Q: What surface does this minibinder cover on its target, a YdhG-like domain-containing protein from Actinomycetota?
Target sequence: MPMPRRSSVDDYFDRLEEHQRPHLEQLRTLSREVAPEAREELKYNLPTYLADDGTHLWMLQNFKRHCSLRFSTEFFATQRDRVTEARFDSGAGFVKLPYDIDLPVDLLTSLMRARLGDVGAGTG
Starting binder sequence: MDEEERRAIRDYDFDIDGFDVSDMLLEVDEDSIEDLEEFVTLLIEYLEEDEEYRRNNPEKYRRTLRQLRELRRRLRALRRRQ

Predicted structure:
């Protein structure tokens, strides 16, 4: 079953399966609230949020039973303990978010804000 | 997919546009192997179509493409075992 190429971020969300939609739409809303100045673009066929200079802030990805909020691995290494303390699984750069568990909005907001601070410090 | 297979996937070292693409591949459980293979197939297509990236990063382009194709072969083999 081929992964369809999306033509836009809106198209990505239009193609979500219904059980995925609540989580992915909530992540999109949160991304826009936390980073209203970020550009929202497709990268690798996935919604990606970018700073003005093109630095990747985070990316959203849907899988069959979970979605992920993904950051650079260097940044995420400084944050992984917070994710573990909140009882969510993670990889080297992402938080794993099962569709049958409510999103940890406070945790996700704090990760996004920390990433914005990380990128802003580098542009200083 | 067992832990040895996960570790073998994790040992791939490829990075496209500053994101660690190999880490994205480790999110898969056995039910998601098909989705992962389809995603890797798309990444290969995107990389093959990116003439600017190839021109500016010829060695990284070749290495990354080789690793993605090998990963796709392994994912296809895992799917056949399902």
């Amino acid at each position: 079953m081929p992964m369809p190429r999306r033509s836009s971020v809106d198209d990505y969300f239009d193609r979500l399966e219904e059980h995925q939609r609540p989580h992915l739409e909530q992540l999109r809303t949160l991304s826009r609230e936390v980073a209203p100045e970020a550009r929202e673009e497709l990268k690798y066929n996935l919604p990606t949020y970018l700073a003005d200079d093109g630095t990747h802030l985070w990316m959203l990805q849907n899988f069959k039973r979970h979605c992920s909020l993904r950051f650079s691995t260097e940044f995420f290494a400084t944050q992984r303990d917070r994710v573990t303390e909140a009882r969510f699984d993670s990889g080297a750069g992402f938080v794993k978010l099962p569709y049958d568990i409510d999103l940890p909005v406070d945790l996700l907001t704090s990760l996004m804000r920390a990433r914005l601070g990380d990128v802003g410090a580098g542009t200083g | 997919m067992d832990e040895e297979e996960r570790r073998a996937i994790r040992d791939y070292d490829f990075d496209i546009d500053g994101f660690d693409v190999s880490d994205m591949l480790l999110e898969v459980d056995e039910d998601s192997i098909e989705d992962l293979e389809e995603f890797v197939t798309l990444l290969i297509e995107y990389l093959e179509e990116d003439e600017e990236y190839r021109r500016n990063n010829p060695e990284k382009y070749r290495r990354t493409l080789r690793q993605l194709r090998e990963l796709r072969r392994r994912l296809r083999a895992l799917r056949r075992r399902q």

A: It lies across the target's strands, around Phe63, Arg70 and Phe94, and reaches the loop carrying Tyr44 and the N-terminal segment around Met3 and Arg5. All structures and outcomes here are computed predictions about the interface, not measurements.

Q: What does Asp35Ala do to the binder?

A: It is predicted to stabilize the complex and becomes the running best. Asp35, in helix 3, only grazes the target's Lys64, and alanine has no lasting contact. The benefit may be indirect: binder Glu30 gains a salt bridge to Lys96, and Asp31 engages Phe63 and the Lys64 backbone.

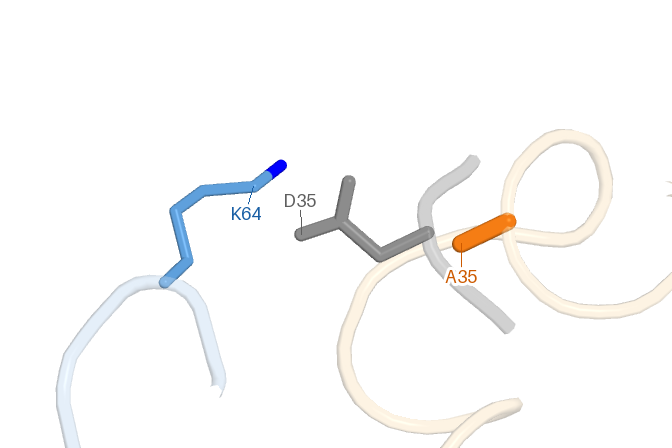
Asp35Ala near Lys64, with the old side chain gray, the new one orange and target residues blue. Only one of the repeated predictions is pictured each time, with dashes for its possible hydrogen bonds; the discussion ignores those that don't recur across predictions.

Q: How does Glu27Val fare?

A: The calculation strongly disfavors it. From helix 2, Glu27 hydrogen-bonds to the target's His66 and Ser68, pairs with Arg70 and rests against Phe63 and Phe94. Valine cannot make those polar interactions, which may be why no reliable binding arrangement emerges.

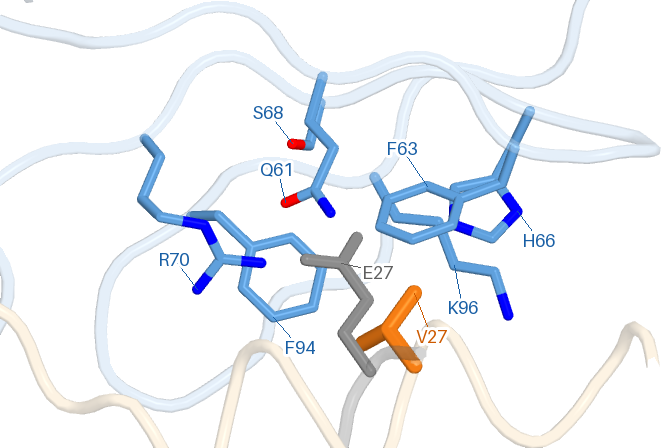
Glu27Val with target residues including His66, Ser68 and Arg70.

Q: And Met24Trp?

A: This substitution is predicted to boost binding and joins Ala35 in the running best. In helix 2, methionine touches only the target's Arg70. Tryptophan also reaches Tyr44, Leu46 and Met59 and hydrogen-bonds to Gln61, so its broad ring seems to fill underused space. Binder Gly18 and Asp20 also gain backbone hydrogen bonds to Thr73.

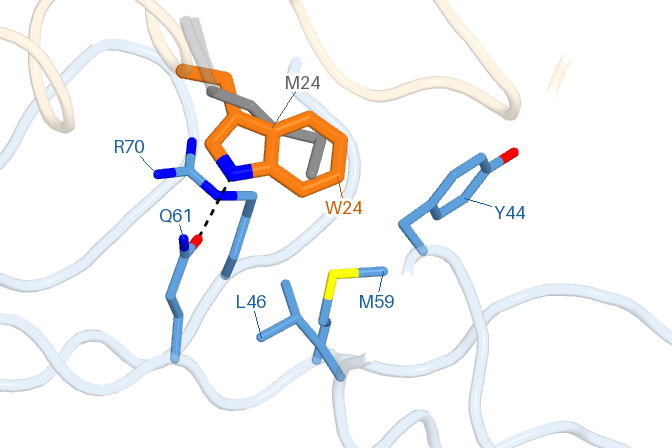
Met24Trp with the target's Tyr44, Leu46, Met59, Gln61 and Arg70.

Q: What about Phe19Ile/Trp24Phe/Ser32Gly?

A: The candidate is level by the score, so the running best stands. Loop residue Ile19 keeps the target's His56 and Met59 but loses Arg70 and Phe71. Phe24 retains much of tryptophan's packing, without the Tyr44 contact or Gln61 hydrogen bond, and Gly32 gives up a faint touch on Lys64. Individual effects could be offsetting one another.

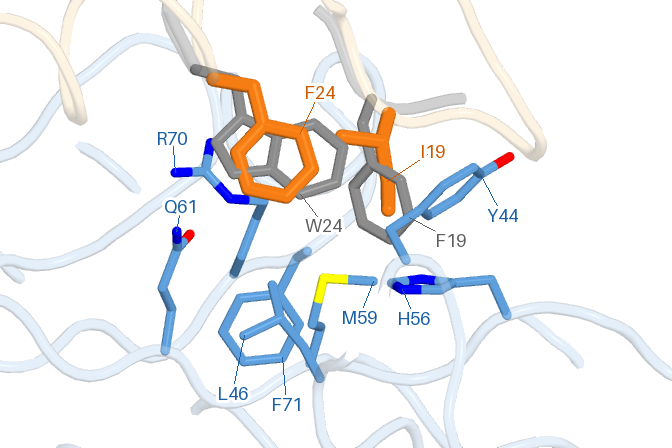
Trp24Phe and Phe19Ile with target residues including His56, Met59, Gln61 and Arg70.

Q: How does Phe19Leu/Asp31Tyr/Leu42Asp compare?

A: It is far inferior by the score. Leu19 loses the target's Met59 and Phe71, while Tyr31 preserves aspartate's contacts with Phe63 and Lys64. In helix 3, Asp42 abandons leucine's packing against Arg5 and Asn45. Reduced nonpolar contact is a plausible cause, but no single substitution can be blamed.

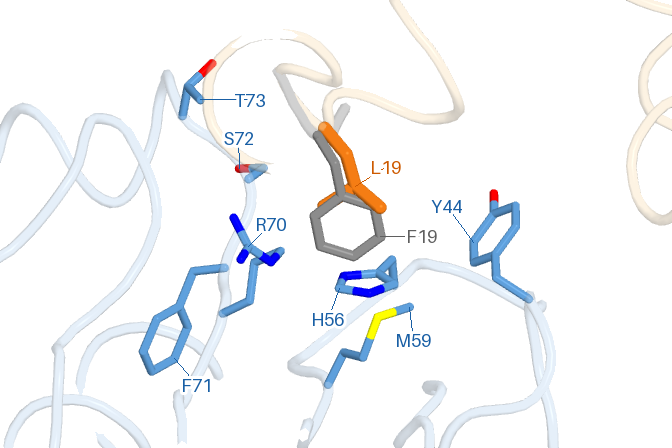
Phe19Leu with target residues including His56, Met59, Arg70 and Phe71.

Q: What happens with Glu27Asp?

A: Predicted binding is sharply diminished. Aspartate keeps the same target partners, including His66, Ser68 and Arg70, though binder Trp24 loses Leu46. The contacts hardly explain so large a drop; perhaps the shorter side chain reaches its partners only with strain.

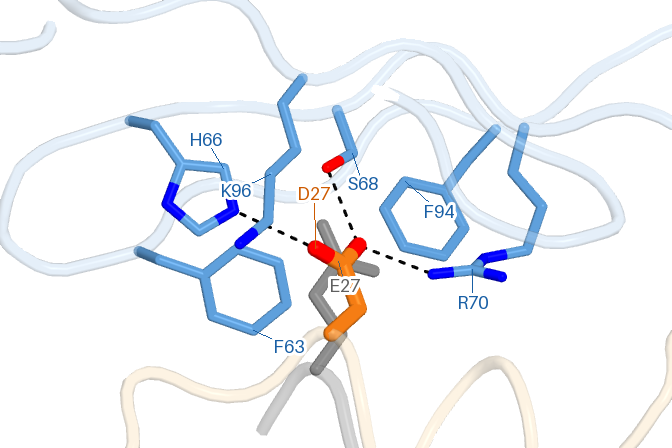
Glu27Asp with target residues including His66, Ser68 and Arg70.

Q: What does Leu75Val do?

A: The calculation is essentially indifferent, and Leu75 stays. Neither side chain at this helix 5 position makes sustained contact with the target.

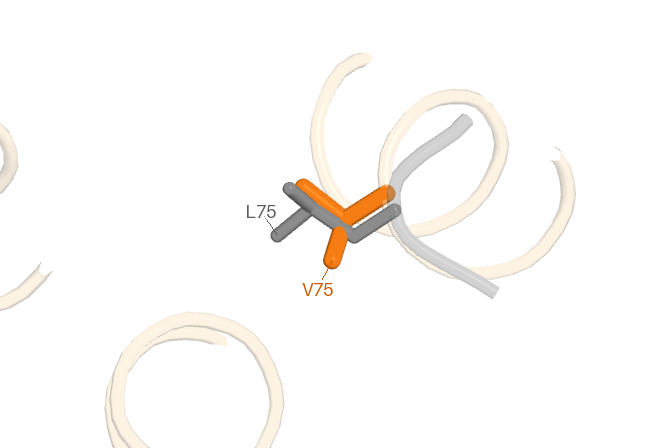
Leu75Val, with no target residue near enough to draw.

Q: And Ile16Pro?

A: It is predicted to destabilize the complex severely. Both residues lie against the target's Tyr44, but binder Asp17 loses its hydrogen bond to that tyrosine, and Asp20 lets go of Thr73. Proline's constrained backbone probably distorts this binder loop.

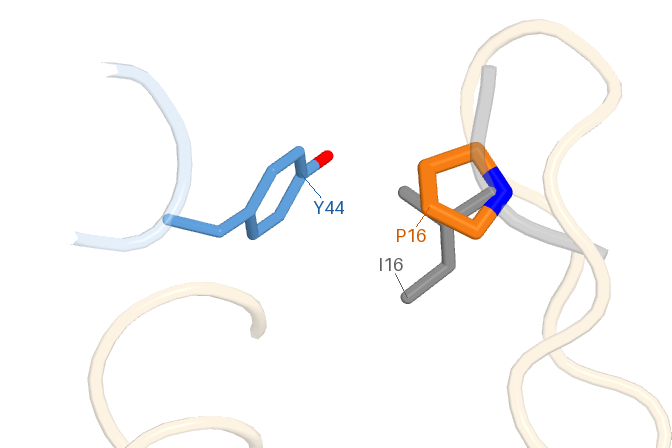
Ile16Pro beside the target's Tyr44.

Q: What is the result of Leu43Gln?

A: The calculation disfavors it. Glutamine in helix 3 still meets the target's Tyr44, but a polar amide probably suits the ring less well than leucine does. New hydrogen bonds form elsewhere, while those from binder Asp17 to Tyr44 and Asp20 to Thr73 disappear.

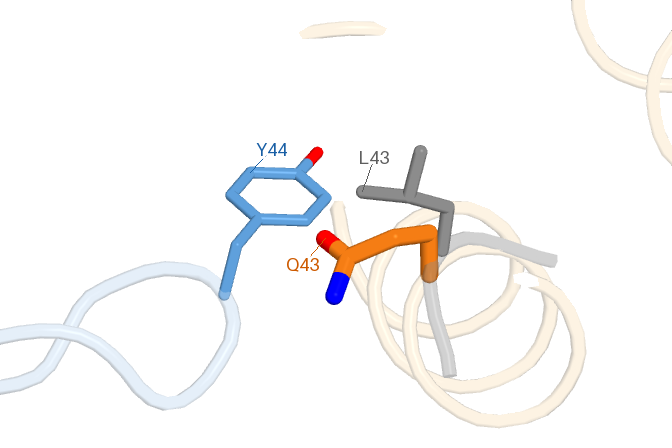
Leu43Gln beside the target's Tyr44.

Q: How does Glu45Leu do?

A: Predicted binding is about unchanged, and the substitution is not kept. Leucine trades a helix 3 salt bridge with the target's Arg5 for a glancing contact, and binder Tyr46 loses its hydrogen bond to that arginine. These polar links appear to contribute little.

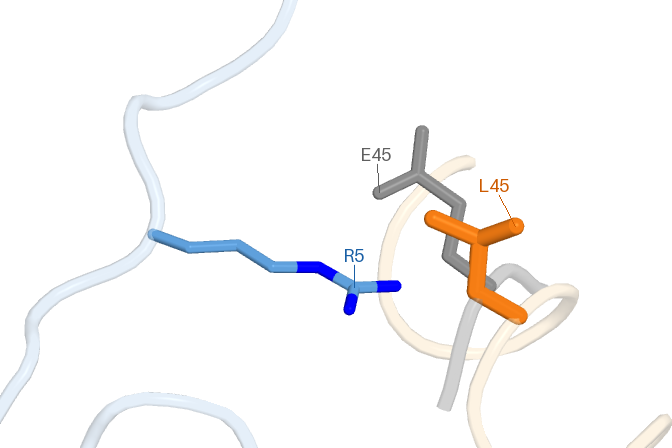
Glu45Leu beside the target's Arg5.

Q: What about Glu30Lys?

A: This candidate is heavily disfavored by the calculation, which cannot place it on the target with confidence. Glu30, in helix 2, pairs with the target's Lys96, so reversing its charge likely turns attraction into repulsion.

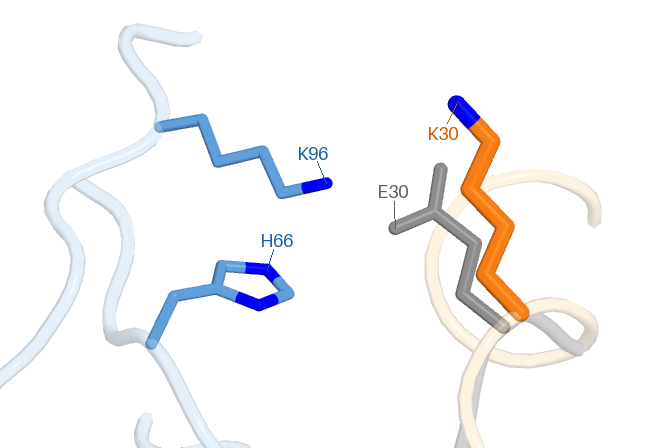
Glu30Lys with the target's His66 and Lys96.

Q: How does Gly18Ile/Asp23Asn/Leu42Arg fare?

A: It is greatly inferior by the score, and its placement is uncertain. In the running best, Gly18 bonds backbone to backbone with the target's Thr73, Asp23 pairs with Arg70 and hydrogen-bonds to the Ala92 and Gly93 backbone, and Leu42 lies against Arg5. Crowding the loop, removing a negative charge or putting arginine beside arginine could each contribute.

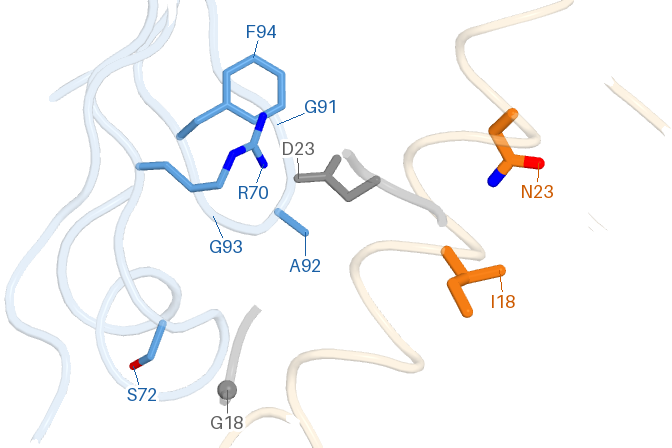
Asp23Asn and Gly18Ile, overlaid on the earlier design's pose, with target residues including Arg70, Ala92 and Gly93.

Q: And Val28Ile?

A: The complex is predicted to be about as stable, so Val28 remains. Both branched side chains contact the target's Phe63 from helix 2, and the extra carbon finds no new partner.

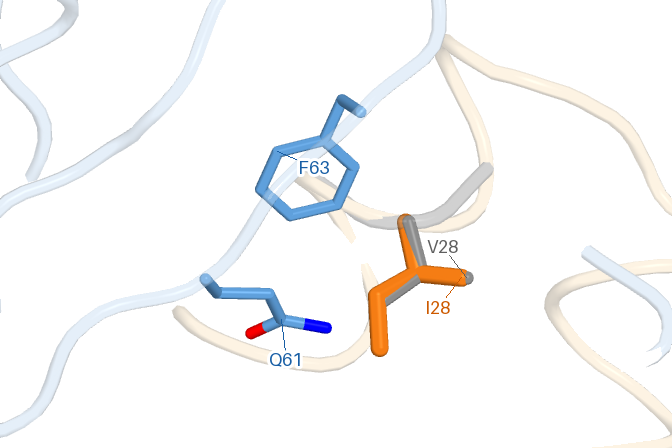
Val28Ile with the target's Gln61 and Phe63.

Q: What does Phe39Asn do?

A: It is predicted to diminish binding greatly. Phe39, in helix 3, sits against the target's Met3, which the small, polar asparagine scarcely reaches. Binder Asp29 gains contacts, but the Val28–Phe63, Glu30–Lys96 and Asp17–Tyr44 interactions vanish, suggesting that the ring helps position the whole binder.

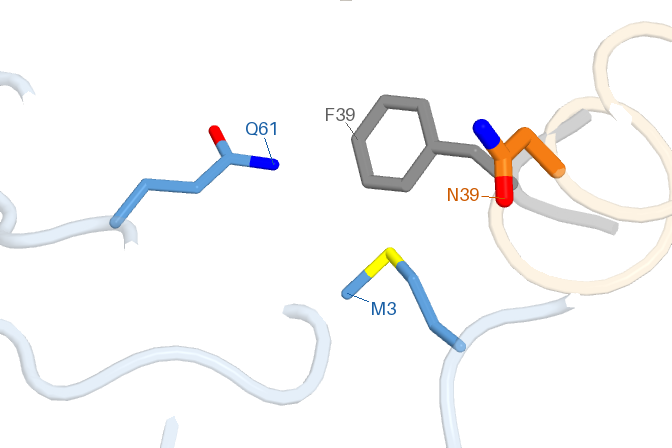
Phe39Asn with the target's Met3 and Gln61.

Q: What about Ile16Leu/Trp24Glu/Asp31Glu?

A: The calculation disfavors it by a wide margin and finds no dependable bound arrangement. Replacing the ring that covers the target's Tyr44, Leu46 and Met59 with a charged group is a likely cause. However, Ile16 against Tyr44 and Asp31 against Phe63 and Lys64 change too, so the effects cannot be separated.

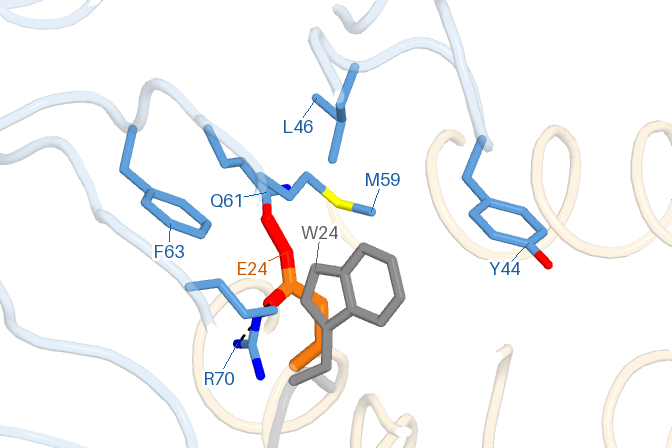
Trp24Glu with target residues including Tyr44, Leu46, Met59 and Arg70.

Q: How does Phe19Ile/Leu42Ile/Tyr46Glu compare?

A: It is superior by the score, and all three substitutions enter the running best. Ile19 holds the target's His56, Met59 and Arg70 but loses Phe71. Ile42 adds Tyr44 to leucine's contacts with Arg5 and Asn45. Glu46 gives up tyrosine's contacts with those two and hydrogen-bonds to the Tyr44 backbone. Binder Asp17 also gains a salt bridge to Lys43. A closer fit around Tyr44 may help, though no substitution earns the credit alone.

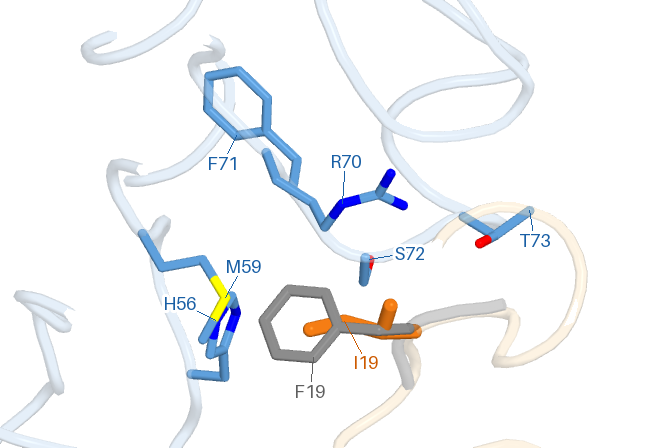
Phe19Ile with target residues including His56, Met59, Arg70 and Phe71.

Q: And Ala77Glu?

A: The score hardly moves, and Ala77 is retained. Neither residue engages the target from helix 5, so the added charge has no partner there.

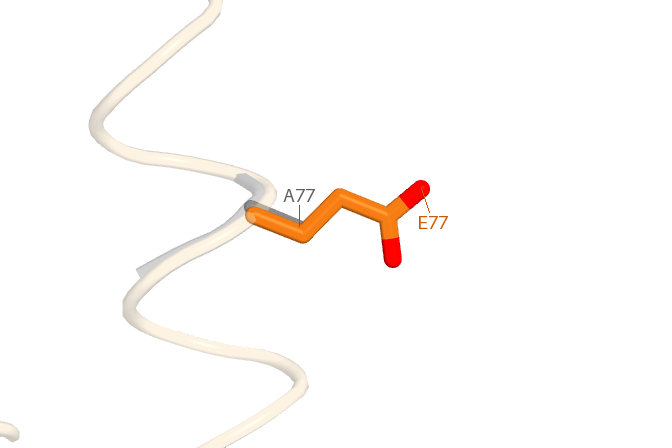
Ala77Glu, with no target residue within drawing range.

Q: What happens with Arg7Glu/Glu49Lys/Leu71Val?

A: The calculation shows no real preference, leaving the running best in place. These positions, in helices 1, 3 and 5, lack persistent target contacts before and after. Glu49 has already lost its original salt bridge to the target's Arg5, which may explain why reversing its charge is tolerated.

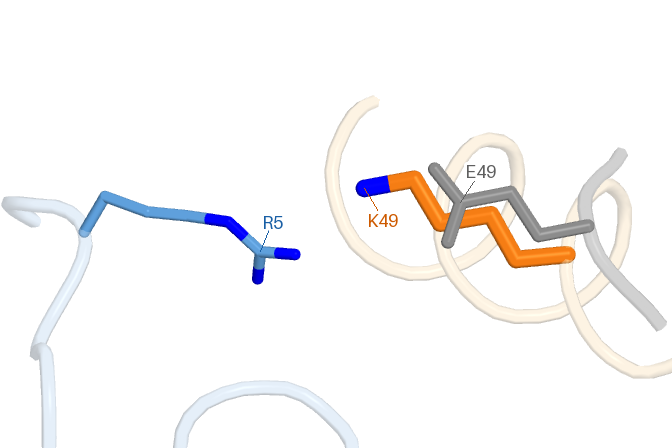
Glu49Lys near the target's Arg5.

Q: Which design comes out best overall?

A: The one carrying Phe19Ile/Met24Trp/Asp35Ala/Leu42Ile/Tyr46Glu. It is far superior to the start by the score, and its interface is predicted with confidence.
Final binder sequence: MDEEERRAIRDYDFDIDGIDVSDWLLEVDEDSIEALEEFVTILIEELEEDEEYRRNNPEKYRRTLRQLRELRRRLRALRRRQ

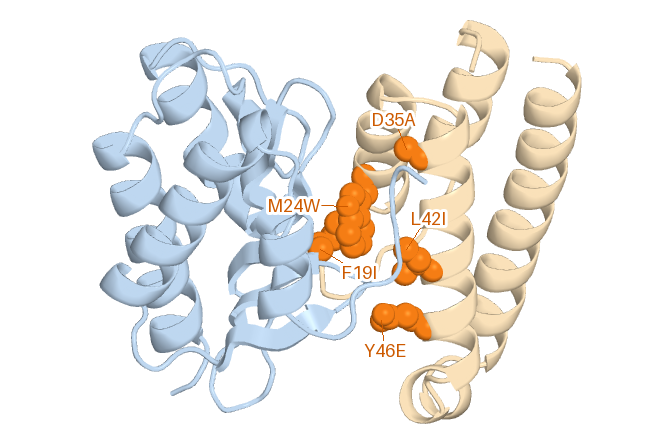
The final complex, with the target pale blue, the binder pale orange and side chains that differ from the start as orange spheres.

Q: What does this target want from a binder?

A: The predictions favor an acidic helix 2 facing the target's strands. Glu27 suits His66, Ser68 and Arg70, and neither valine nor the shorter aspartate replaces it. Glu30 complements Lys96. Asp23 pairs with Arg70, although its importance is never isolated. Among these charges, a large aromatic is favored at binder position 24, with tryptophan covering Tyr44, Met59 and Arg70.

Around that center, the predictions favor nonpolar side chains: Phe39 against the target's Met3, Ile16, Ile42 and Leu43 around Tyr44, Ile19 against His56 and Met59, and valine or isoleucine at 28 against Phe63. Alanine is preferred to aspartate at 35, and Glu46 is favored together with Ile19 and Ile42. The binder's salt bridges to Arg5 appear dispensable, and the helix 5 substitutions make little difference.

The calculations argue against proline at binder position 16, a positive charge at 30, and polar amides in place of Phe39 or Leu43.